Substitutions in a helical minibinder against a polyketide cyclase

The surface this binder covers, on a polyketide cyclase from Actinomycetota, runs from a set of strands rich in valine and threonine, across neighbouring loops, to a helix bearing aromatic and charged side chains. The binder has 82 residues and meets this surface with its first and third helices. Nothing here is measured in a lab: both the structures and the effects of substitutions are computed.

Target sequence: MGILAGVTSFEHSDSVVVETTPDALYALVSDVTRTGEWSPICQACWWNDDAEAGRVGATFTGRNVTPDRTWETVSTVTAAEPGREFGWVVAGKVVRWAYTLEPVGDGSTRLTESWHFTPEGIEFFHDKYGDDAEREIAARRDAAHDGIPRTLAAIKRIAES

Starting binder: DEEFLDLLNLAYATKDEIENALSQIEQGKFKGDLNVYEREIEELRRQIRRYRGPKTKIRVLRNKADEAQDVLREARREKRRR

A model of the two together, with the target as the first chain:
Amino acid sequence: MGILAGVTSFEHSDSVVVETTPDALYALVSDVTRTGEWSPICQACWWNDDAEAGRVGATFTGRNVTPDRTWETVSTVTAAEPGREFGWVVAGKVVRWAYTLEPVGDGSTRLTESWHFTPEGIEFFHDKYGDDAEREIAARRDAAHDGIPRTLAAIKRIAES
Amino acid sequence: DEEFLDLLNLAYATKDEIENALSQIEQGKFKGDLNVYEREIEELRRQIRRYRGPKTKIRVLRNKADEAQDVLREARREKRRR
Repeated sequence: MGILAGVTSFEHSDSVVVETTPDALYALVSDVTRTGEWSPICQACWWNDDAEAGRVGATFTGRNVTPDRTWETVSTVTAAEPGREFGWVVAGKVVRWAYTLEPVGDGSTRLTESWHFTPEGIEFFHDKYGDDAEREIAARRDAAHDGIPRTLAAIKRIAES
Repeated sequence: DEEFLDLLNLAYATKDEIENALSQIEQGKFKGDLNVYEREIEELRRQIRRYRGPKTKIRVLRNKADEAQDVLREARREKRRR
């Protein structure tokens, strides 16, 4: 076991098996404009430049709504490998998200959604929050713990309908 | 485009700093000087002006700086009320 494998406050992931092909599932989850159909928080996402949509380096904006606030985030696509991986980074360099896809038997696909703080993001939170940095990071991990299974369940429902 | 990612991170950090200050003002705990944040936003905008990326990315960066400015404006308003 690597020394950082036990540091769960900086990362979380979960998986679901979806009864569709990796290519079909990739086409669904990489379309950020549909994010509001499965995200518990992001109500709308849009590509900032349609000519770059879906490509590494493209940016998209998400409008997020909770009972307490509405805010917009900007994300940049960092991985776009059809049928295998669609990944992005939030707020420049702070948090990385990815969908990874792995074929399983009978034409189904294992979809994993993962989240982690980057080293730069951890450093940023320490600079910003000082002694409270670990608490603030843990709060974002708790949100991912809640949100990832809900997102995966919704994607599965959509893809299988 | 590493420069875009660095600038976006800086813009987000600046906005979050000011949001924390606003929260502290709302709780009656703020001890700082809001003019520090005005200078930080001015420096952020200066760096954005030097960025030579595509127009769409420049607009994204400017919009984030505008968001930070809006939060600072709210923080100043809230401080006057309390």

On the binder's first helix, Phe4, Leu5, Leu8 and Tyr12 lie against the target's strands and its Ala91 to Lys93 loop, while Glu2, Asp6 and Asp16 pair with target lysines. The third helix sits by target Asn48, Asp49, Gly57, Glu72 and Val74. Each design is made from and compared with the template, meaning the best design so far, initially the starting binder.

As far as predicted binding goes, R59M is strongly detrimental. Binder Arg59, on the third helix, has no steady contact with the target, yet with methionine the binder cannot be placed reliably. The contacts do not explain the loss, and the template is unchanged.

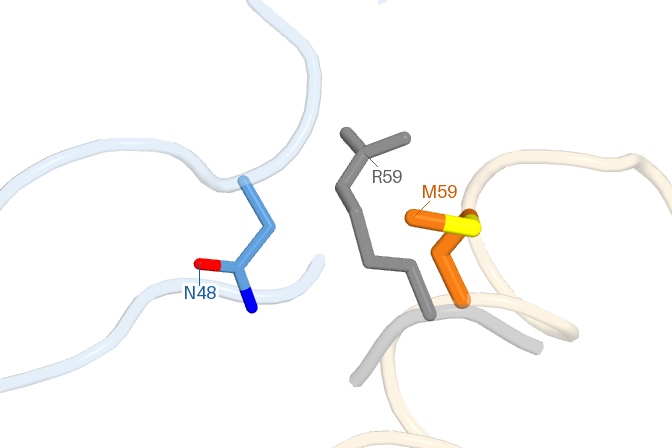
R59M beside target Asn48, with the old side chain in gray, the new one in orange and the target's residues in blue. Here and below, any dashes link polar atoms that lie close in one sampled model; some don't hold up in repeat predictions, and the text doesn't count them.

Given D16G, modelled binding drops sharply. Asp16, on the binder's first helix, rests against target Lys128 and forms a salt bridge with it, and the glycine variant has no dependable pose. Losing that bridge, or loosening the helix with glycine, may be more than this template can bear. It keeps Asp16.

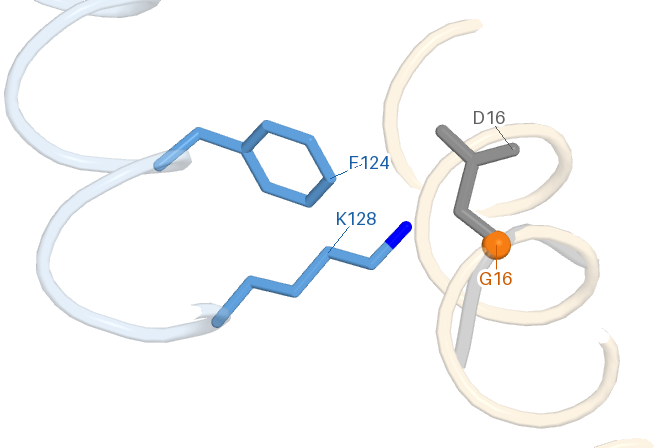
D16G laid onto the template's pose, with target Phe124 and Lys128.

With V60I, predicted binding stays put. Binder Val60, on the third helix, touches target Asn48 and Val74. Isoleucine keeps both and, being a carbon larger, also reaches target Thr59. There appears to be room for the extra bulk but no reward for it, so valine stays.

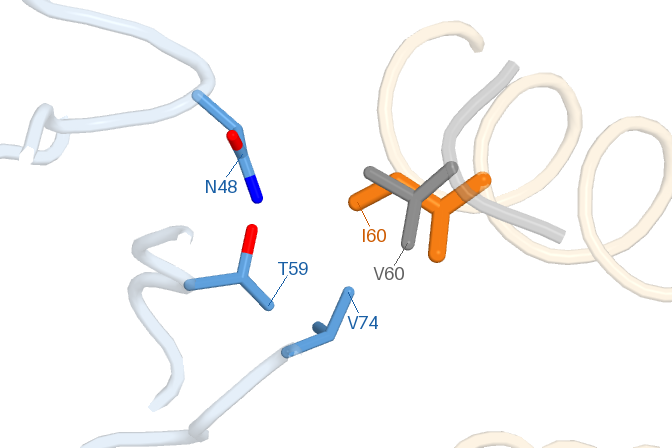
V60I with target Asn48, Thr59 and Val74.

Computed binding strength for the T56H variant is lower than for the template. Binder Thr56 fits against the target loop at Asn48 and Asp49, whereas histidine leaves the binder's placement uncertain. The ring may be too large for a spot that suits a short polar side chain, and it is not carried forward.

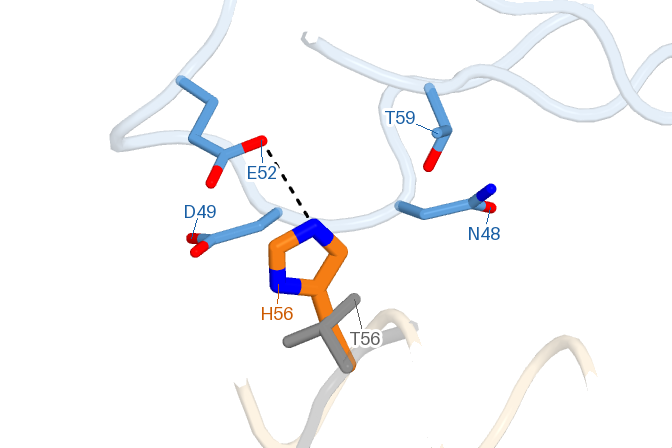
T56H with target Asn48, Asp49, Glu52 and Thr59.

For expected binding, L5Y + L8S is highly detrimental. Binder Leu5 lies on target Thr76, Gly92 and Lys93, and Leu8, a helical turn along, covers target Val74, Ala91 and Gly92. The variant has no convincing pose. Enlarging one leucine while making the other small and polar probably disrupts this packing, though the pair alone cannot apportion the blame. Both leucines stay.

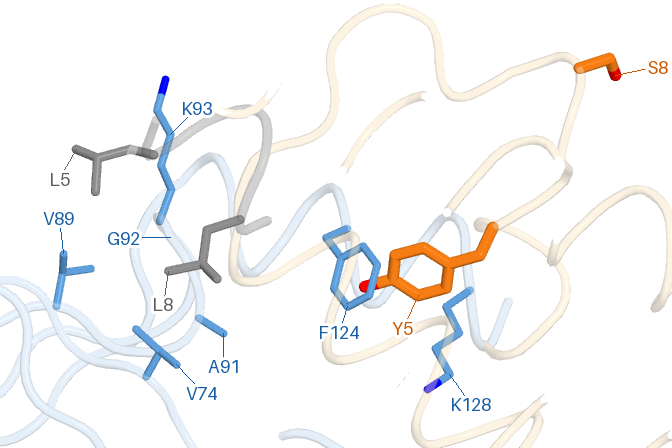
L5Y + L8S laid onto the template's pose, with target residues including Val74, Ala91, Gly92 and Lys93.

Predicted binding falls steeply given L8F. Where binder Leu8 sits on target Val74, Ala91 and Gly92, phenylalanine yields no trustworthy arrangement and is set aside. Both side chains are hydrophobic, which suggests that shape matters here: a broad, rigid ring may not fit so close to the loop's backbone.

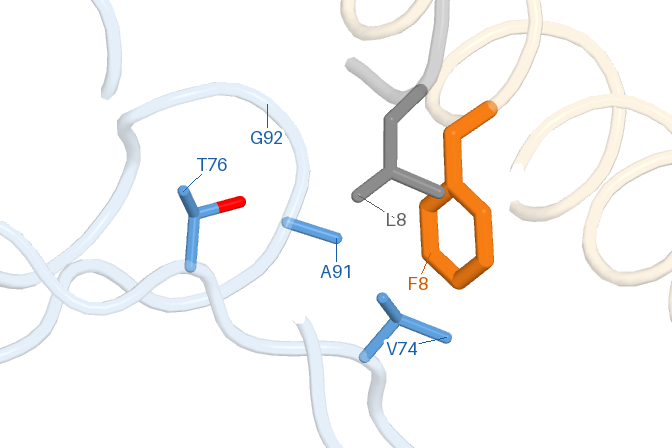
L8F with target Val74, Thr76, Ala91 and Gly92.

With T14I, modelled binding goes down a long way. Thr14, on the binder's first helix, makes no lasting target contact, and the isoleucine variant cannot be positioned with confidence. The interface offers no explanation, and the template keeps threonine.

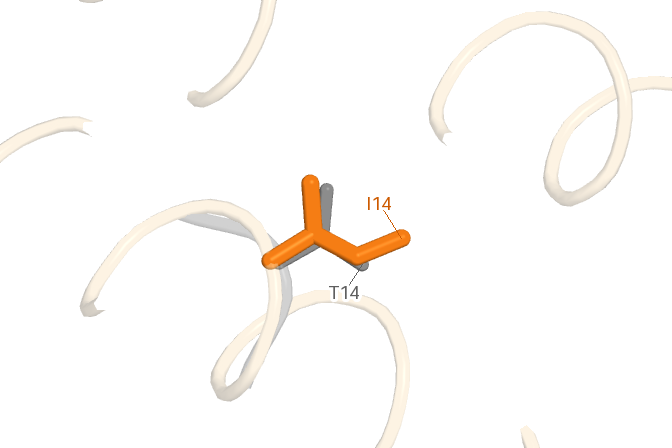
T14I laid onto the template's pose, with no target residue near enough to draw.

The L5R variant is predicted to bind far more weakly than the template. The packing of binder Leu5 on target Thr76, Gly92 and Lys93 gives way to an uncertain pose. Arginine would put a positive charge beside that lysine and remove a compact nonpolar contact, either of which could account for the result. Leu5 is retained.

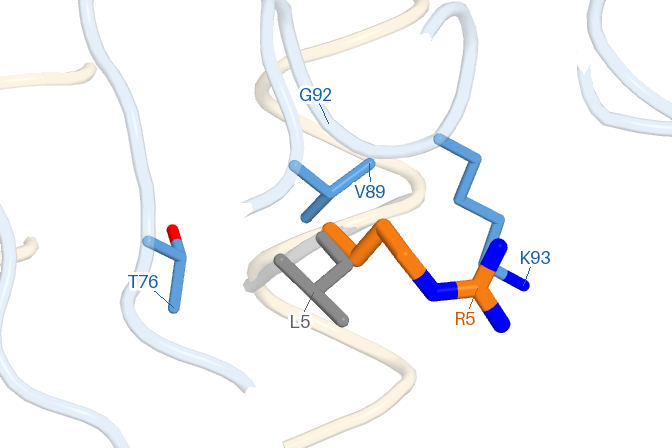
L5R laid onto the template's pose, with target Thr76, Val89, Gly92 and Lys93.

In terms of computed binding, L8A is severely detrimental and is not kept. No reliable complex emerges once binder Leu8 is cut back to a methyl group. Alanine favors helices, so the likelier cause is that it is too short to cover target Val74, Ala91 and Gly92.

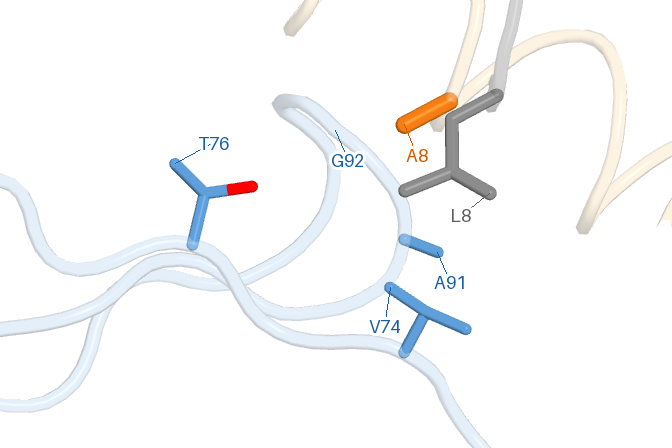
L8A with target Val74, Thr76, Ala91 and Gly92.

Given L8S alone, expected binding again drops heavily, and the pose is unresolved. Serine offers neither the reach nor the nonpolar surface that binder Leu8 brings to target Val74 and the adjacent loop. It is therefore damaging even without L5Y. Together with the phenylalanine and alanine results, this points to a site that needs a medium-sized aliphatic side chain, and leucine stays.

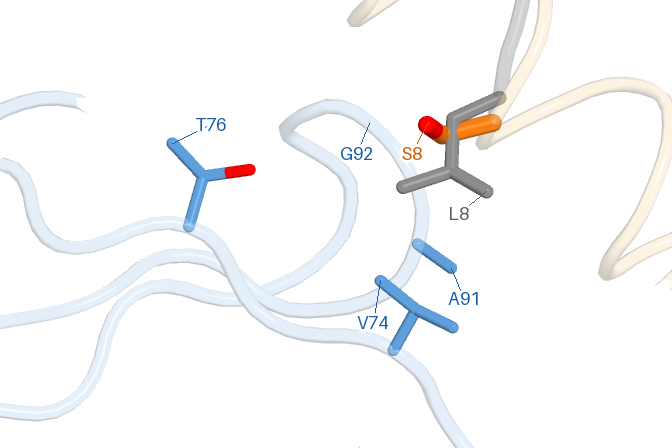
L8S with target Val74, Thr76, Ala91 and Gly92.

With N9Y, predicted binding goes up. Asn9, on the binder's first helix, only grazes target Ala91, Gly92, Lys93 and Val94. Tyrosine lies against target Lys93, Val94, Glu120 and Phe124 and hydrogen bonds to the backbone of Glu120. Elsewhere, binder Asn20 gains a hydrogen bond to the backbone of target Lys128. The larger side chain seems to fill space between the target's loop and helix that asparagine leaves open. This design becomes the template.

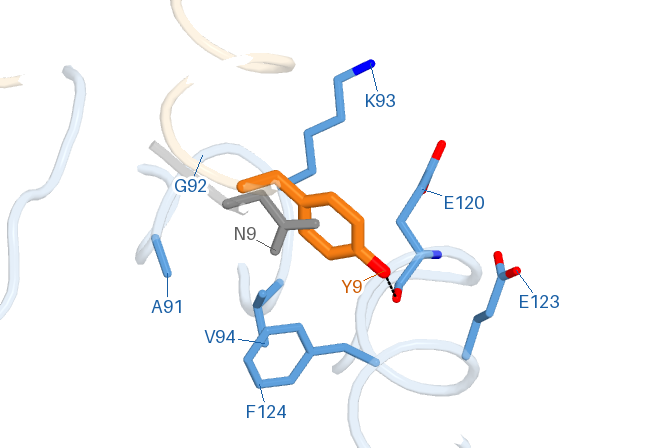
N9Y with target residues including Lys93, Val94, Glu120 and Phe124.

Modelled binding strength for D16G, now made alongside Tyr9, is far higher than for the template. Binder Asp16 contacts target Phe124 and forms its salt bridge with Lys128, whereas glycine only brushes these residues and target Asp127. Binder Glu19 takes over the bridge to Lys128, and binder Glu17 comes up against the like-charged Asp127. The binder also loses the Asn20 hydrogen bond and the contact of Leu5 with target Lys93.

The same substitution is very costly in the starting binder, so its effect depends on context. One plausible reading is that, once Tyr9 anchors the helix, the Asp16 bridge is dispensable and removing the side chain lets the binder settle better against the target helix. Gly16 joins Tyr9 in the template.

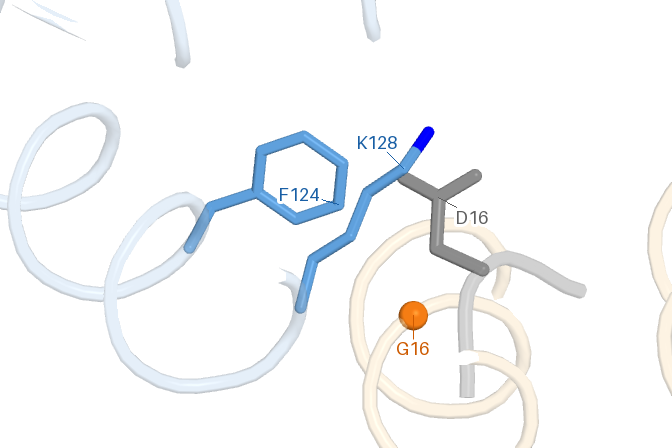
D16G with target Phe124 and Lys128.

As far as predicted binding goes, A13K + E17K is beneficial. Binder Ala13 scarcely reaches target Phe124 and Asp127, while Lys13 lies along Phe124 and forms salt bridges with target Glu123 and Asp127. Binder Lys17 keeps the contact that Glu17 has with Asp127 but removes the pairing of like charges. Binder Tyr9 no longer touches Phe124. Better charge matching with this acidic stretch probably explains the gain, although neither lysine is tested alone. Both enter the template.

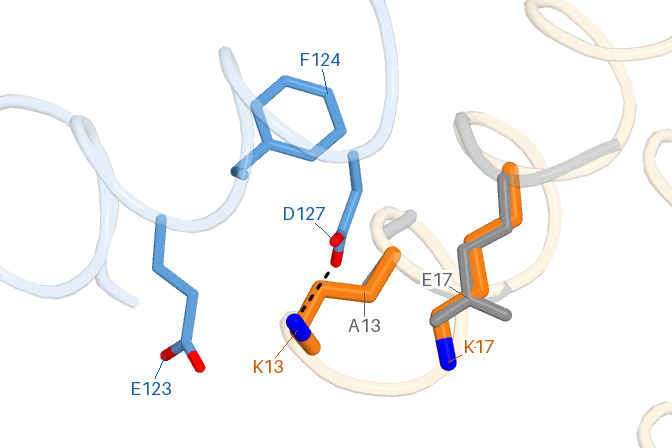
A13K + E17K with target Glu123, Phe124 and Asp127.

Given E2R + D6T, computed binding drops sharply. Binder Glu2 and Asp6 each form a salt bridge with target Lys93, and neither replacement holds any steady contact. The pose shifts, with binder Tyr12 and Lys13 leaving target Phe124 and binder Thr56 leaving target Asn48. The acidic pair thus appears to help align the whole binder, though their separate roles are unknown. Both acids stay.

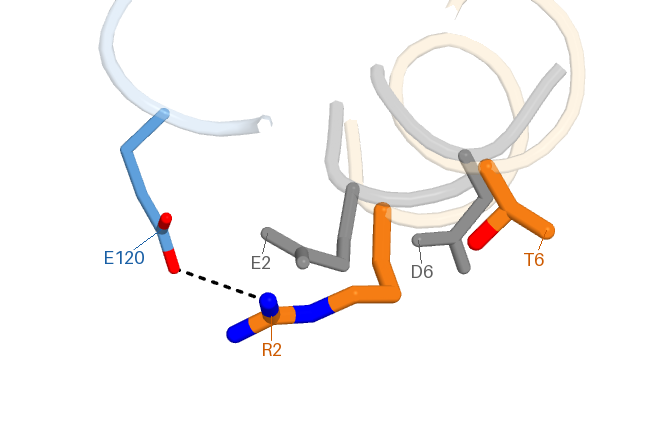
E2R + D6T with the template laid onto the new pose, showing target Glu120.

With F4Y, expected binding goes down by a wide margin. Binder Phe4 rests on target Thr59, and so does tyrosine. Farther along, binder Tyr12 and Lys13 lose contact with target Phe124, while Lys13 gains packing against target Asp127. The local contacts do not explain so large an effect, though the added hydroxyl may nudge the helix. Phe4 is kept.

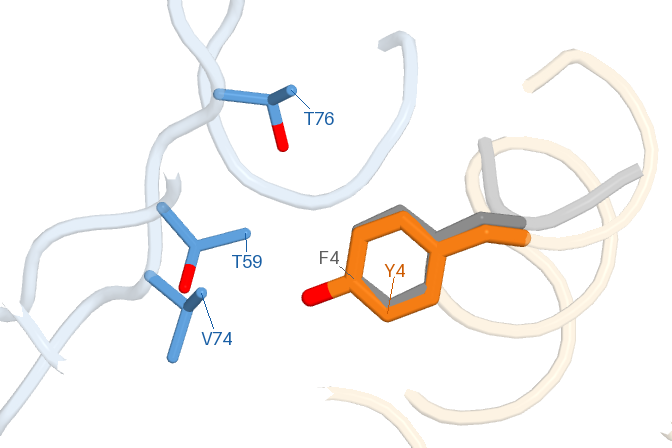
F4Y with target Thr59, Val74 and Thr76.

Predicted binding strength for the Y9A + N20R variant is lower than for the template. Binder Ala9 still touches target Lys93 but gives up tyrosine's contacts with Val94 and Glu120, including the hydrogen bond. Binder Arg20 reaches target Asp127 and Gly130 as well as Lys128, which Asn20 already touches. Binder Leu5 regains target Lys93, and binder Lys13 moves its packing from target Phe124 to Asp127. Lost bulk at position 9 is a plausible cause, but the arginine may contribute, and neither substitution is kept.

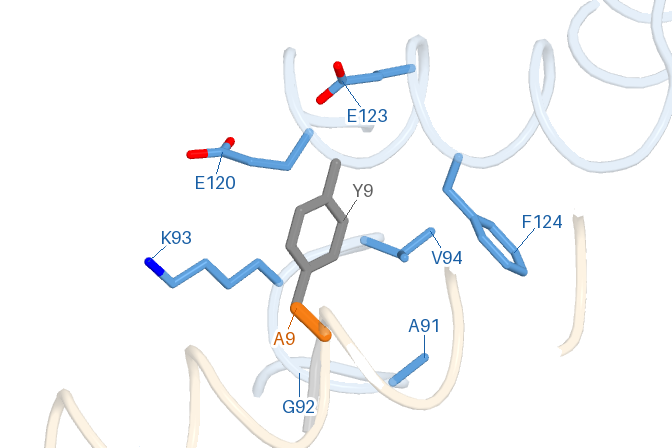
Y9A with target residues including Lys93, Val94 and Glu120.

For modelled binding, L8Y + E19R is strongly detrimental. In the template, binder Leu8 covers target Val74, Ala91 and Gly92, and binder Glu19 pairs with target Lys128. The variant has no credible pose. A ring at position 8 recalls L8F, and arginine at 19 would face a positive charge, so either could be responsible. The template stands.

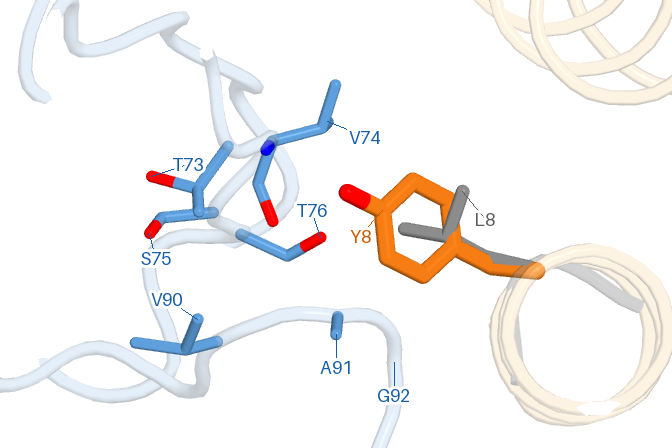
L8Y laid onto the template's pose, with target residues including Val74, Thr76, Ala91 and Gly92.

Given Y9I, predicted binding stays about level. Like binder Tyr9, isoleucine contacts target Lys93, Val94 and Glu120, although it cannot make the hydrogen bond to the Glu120 backbone. Binder Leu5 also recovers its contact with target Lys93. This suggests that filling the space matters more than the hydroxyl or the aromatic ring. With no clear gain, the template keeps tyrosine.

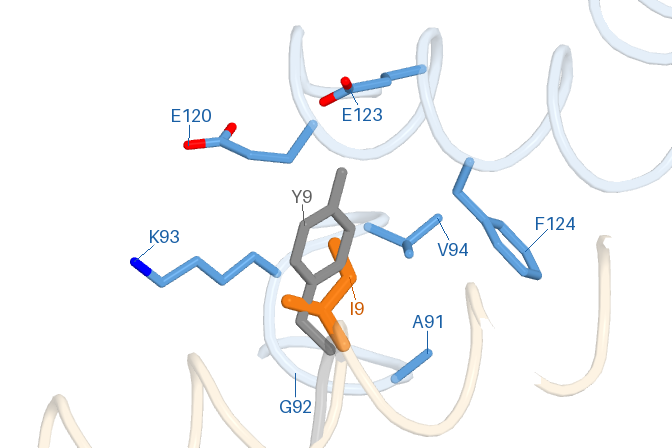
Y9I with target residues including Lys93, Val94, Glu120 and Phe124.

The best design overall carries N9Y + A13K + D16G + E17K. It is predicted to bind far better than the starting binder, and its interface is modelled with confidence.

Final binder: DEEFLDLLYLAYKTKGKIENALSQIEQGKFKGDLNVYEREIEELRRQIRRYRGPKTKIRVLRNKADEAQDVLREARREKRRR

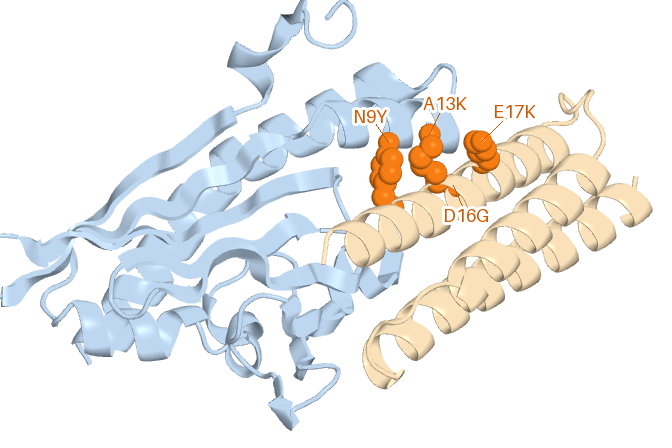
The whole final complex, with the target in pale blue, the binder in pale orange and the side chains that differ from the start as orange spheres.

The predictions favor a binder whose first helix carries most of the interface around a closely fitted nonpolar core. That means Phe4 on target Thr59, Leu5 on target Thr76 and Gly92, and Leu8 on target Val74, Ala91 and Gly92. Binder position 9 does best with a bulky side chain, tyrosine or isoleucine, that reaches target Val94 and Glu120. Binder Tyr12, which is never varied, touches target Ala91 and Phe124 and hydrogen bonds to the backbone of Val74.

Around that core, they favor matched charges: acids at binder positions 2 and 6 for target Lys93, lysines at 13 and 17 for the patch formed by target Glu123 and Asp127, and glutamate at 19 for target Lys128. Glycine at binder position 16 is favored once Tyr9 is present, but not with the starting Asn9. On the third helix, the small polar Thr56 suits target Asn48 and Asp49, and either valine or isoleucine at 60 suits target Val74.

The predictions argue against small or aromatic side chains at binder position 8, arginine at 5, tyrosine at 4, histidine at 56, and replacing the acids at 2 and 6 together. They also disfavor T14I and R59M, so a binder position without a steady target contact should not be assumed free to change.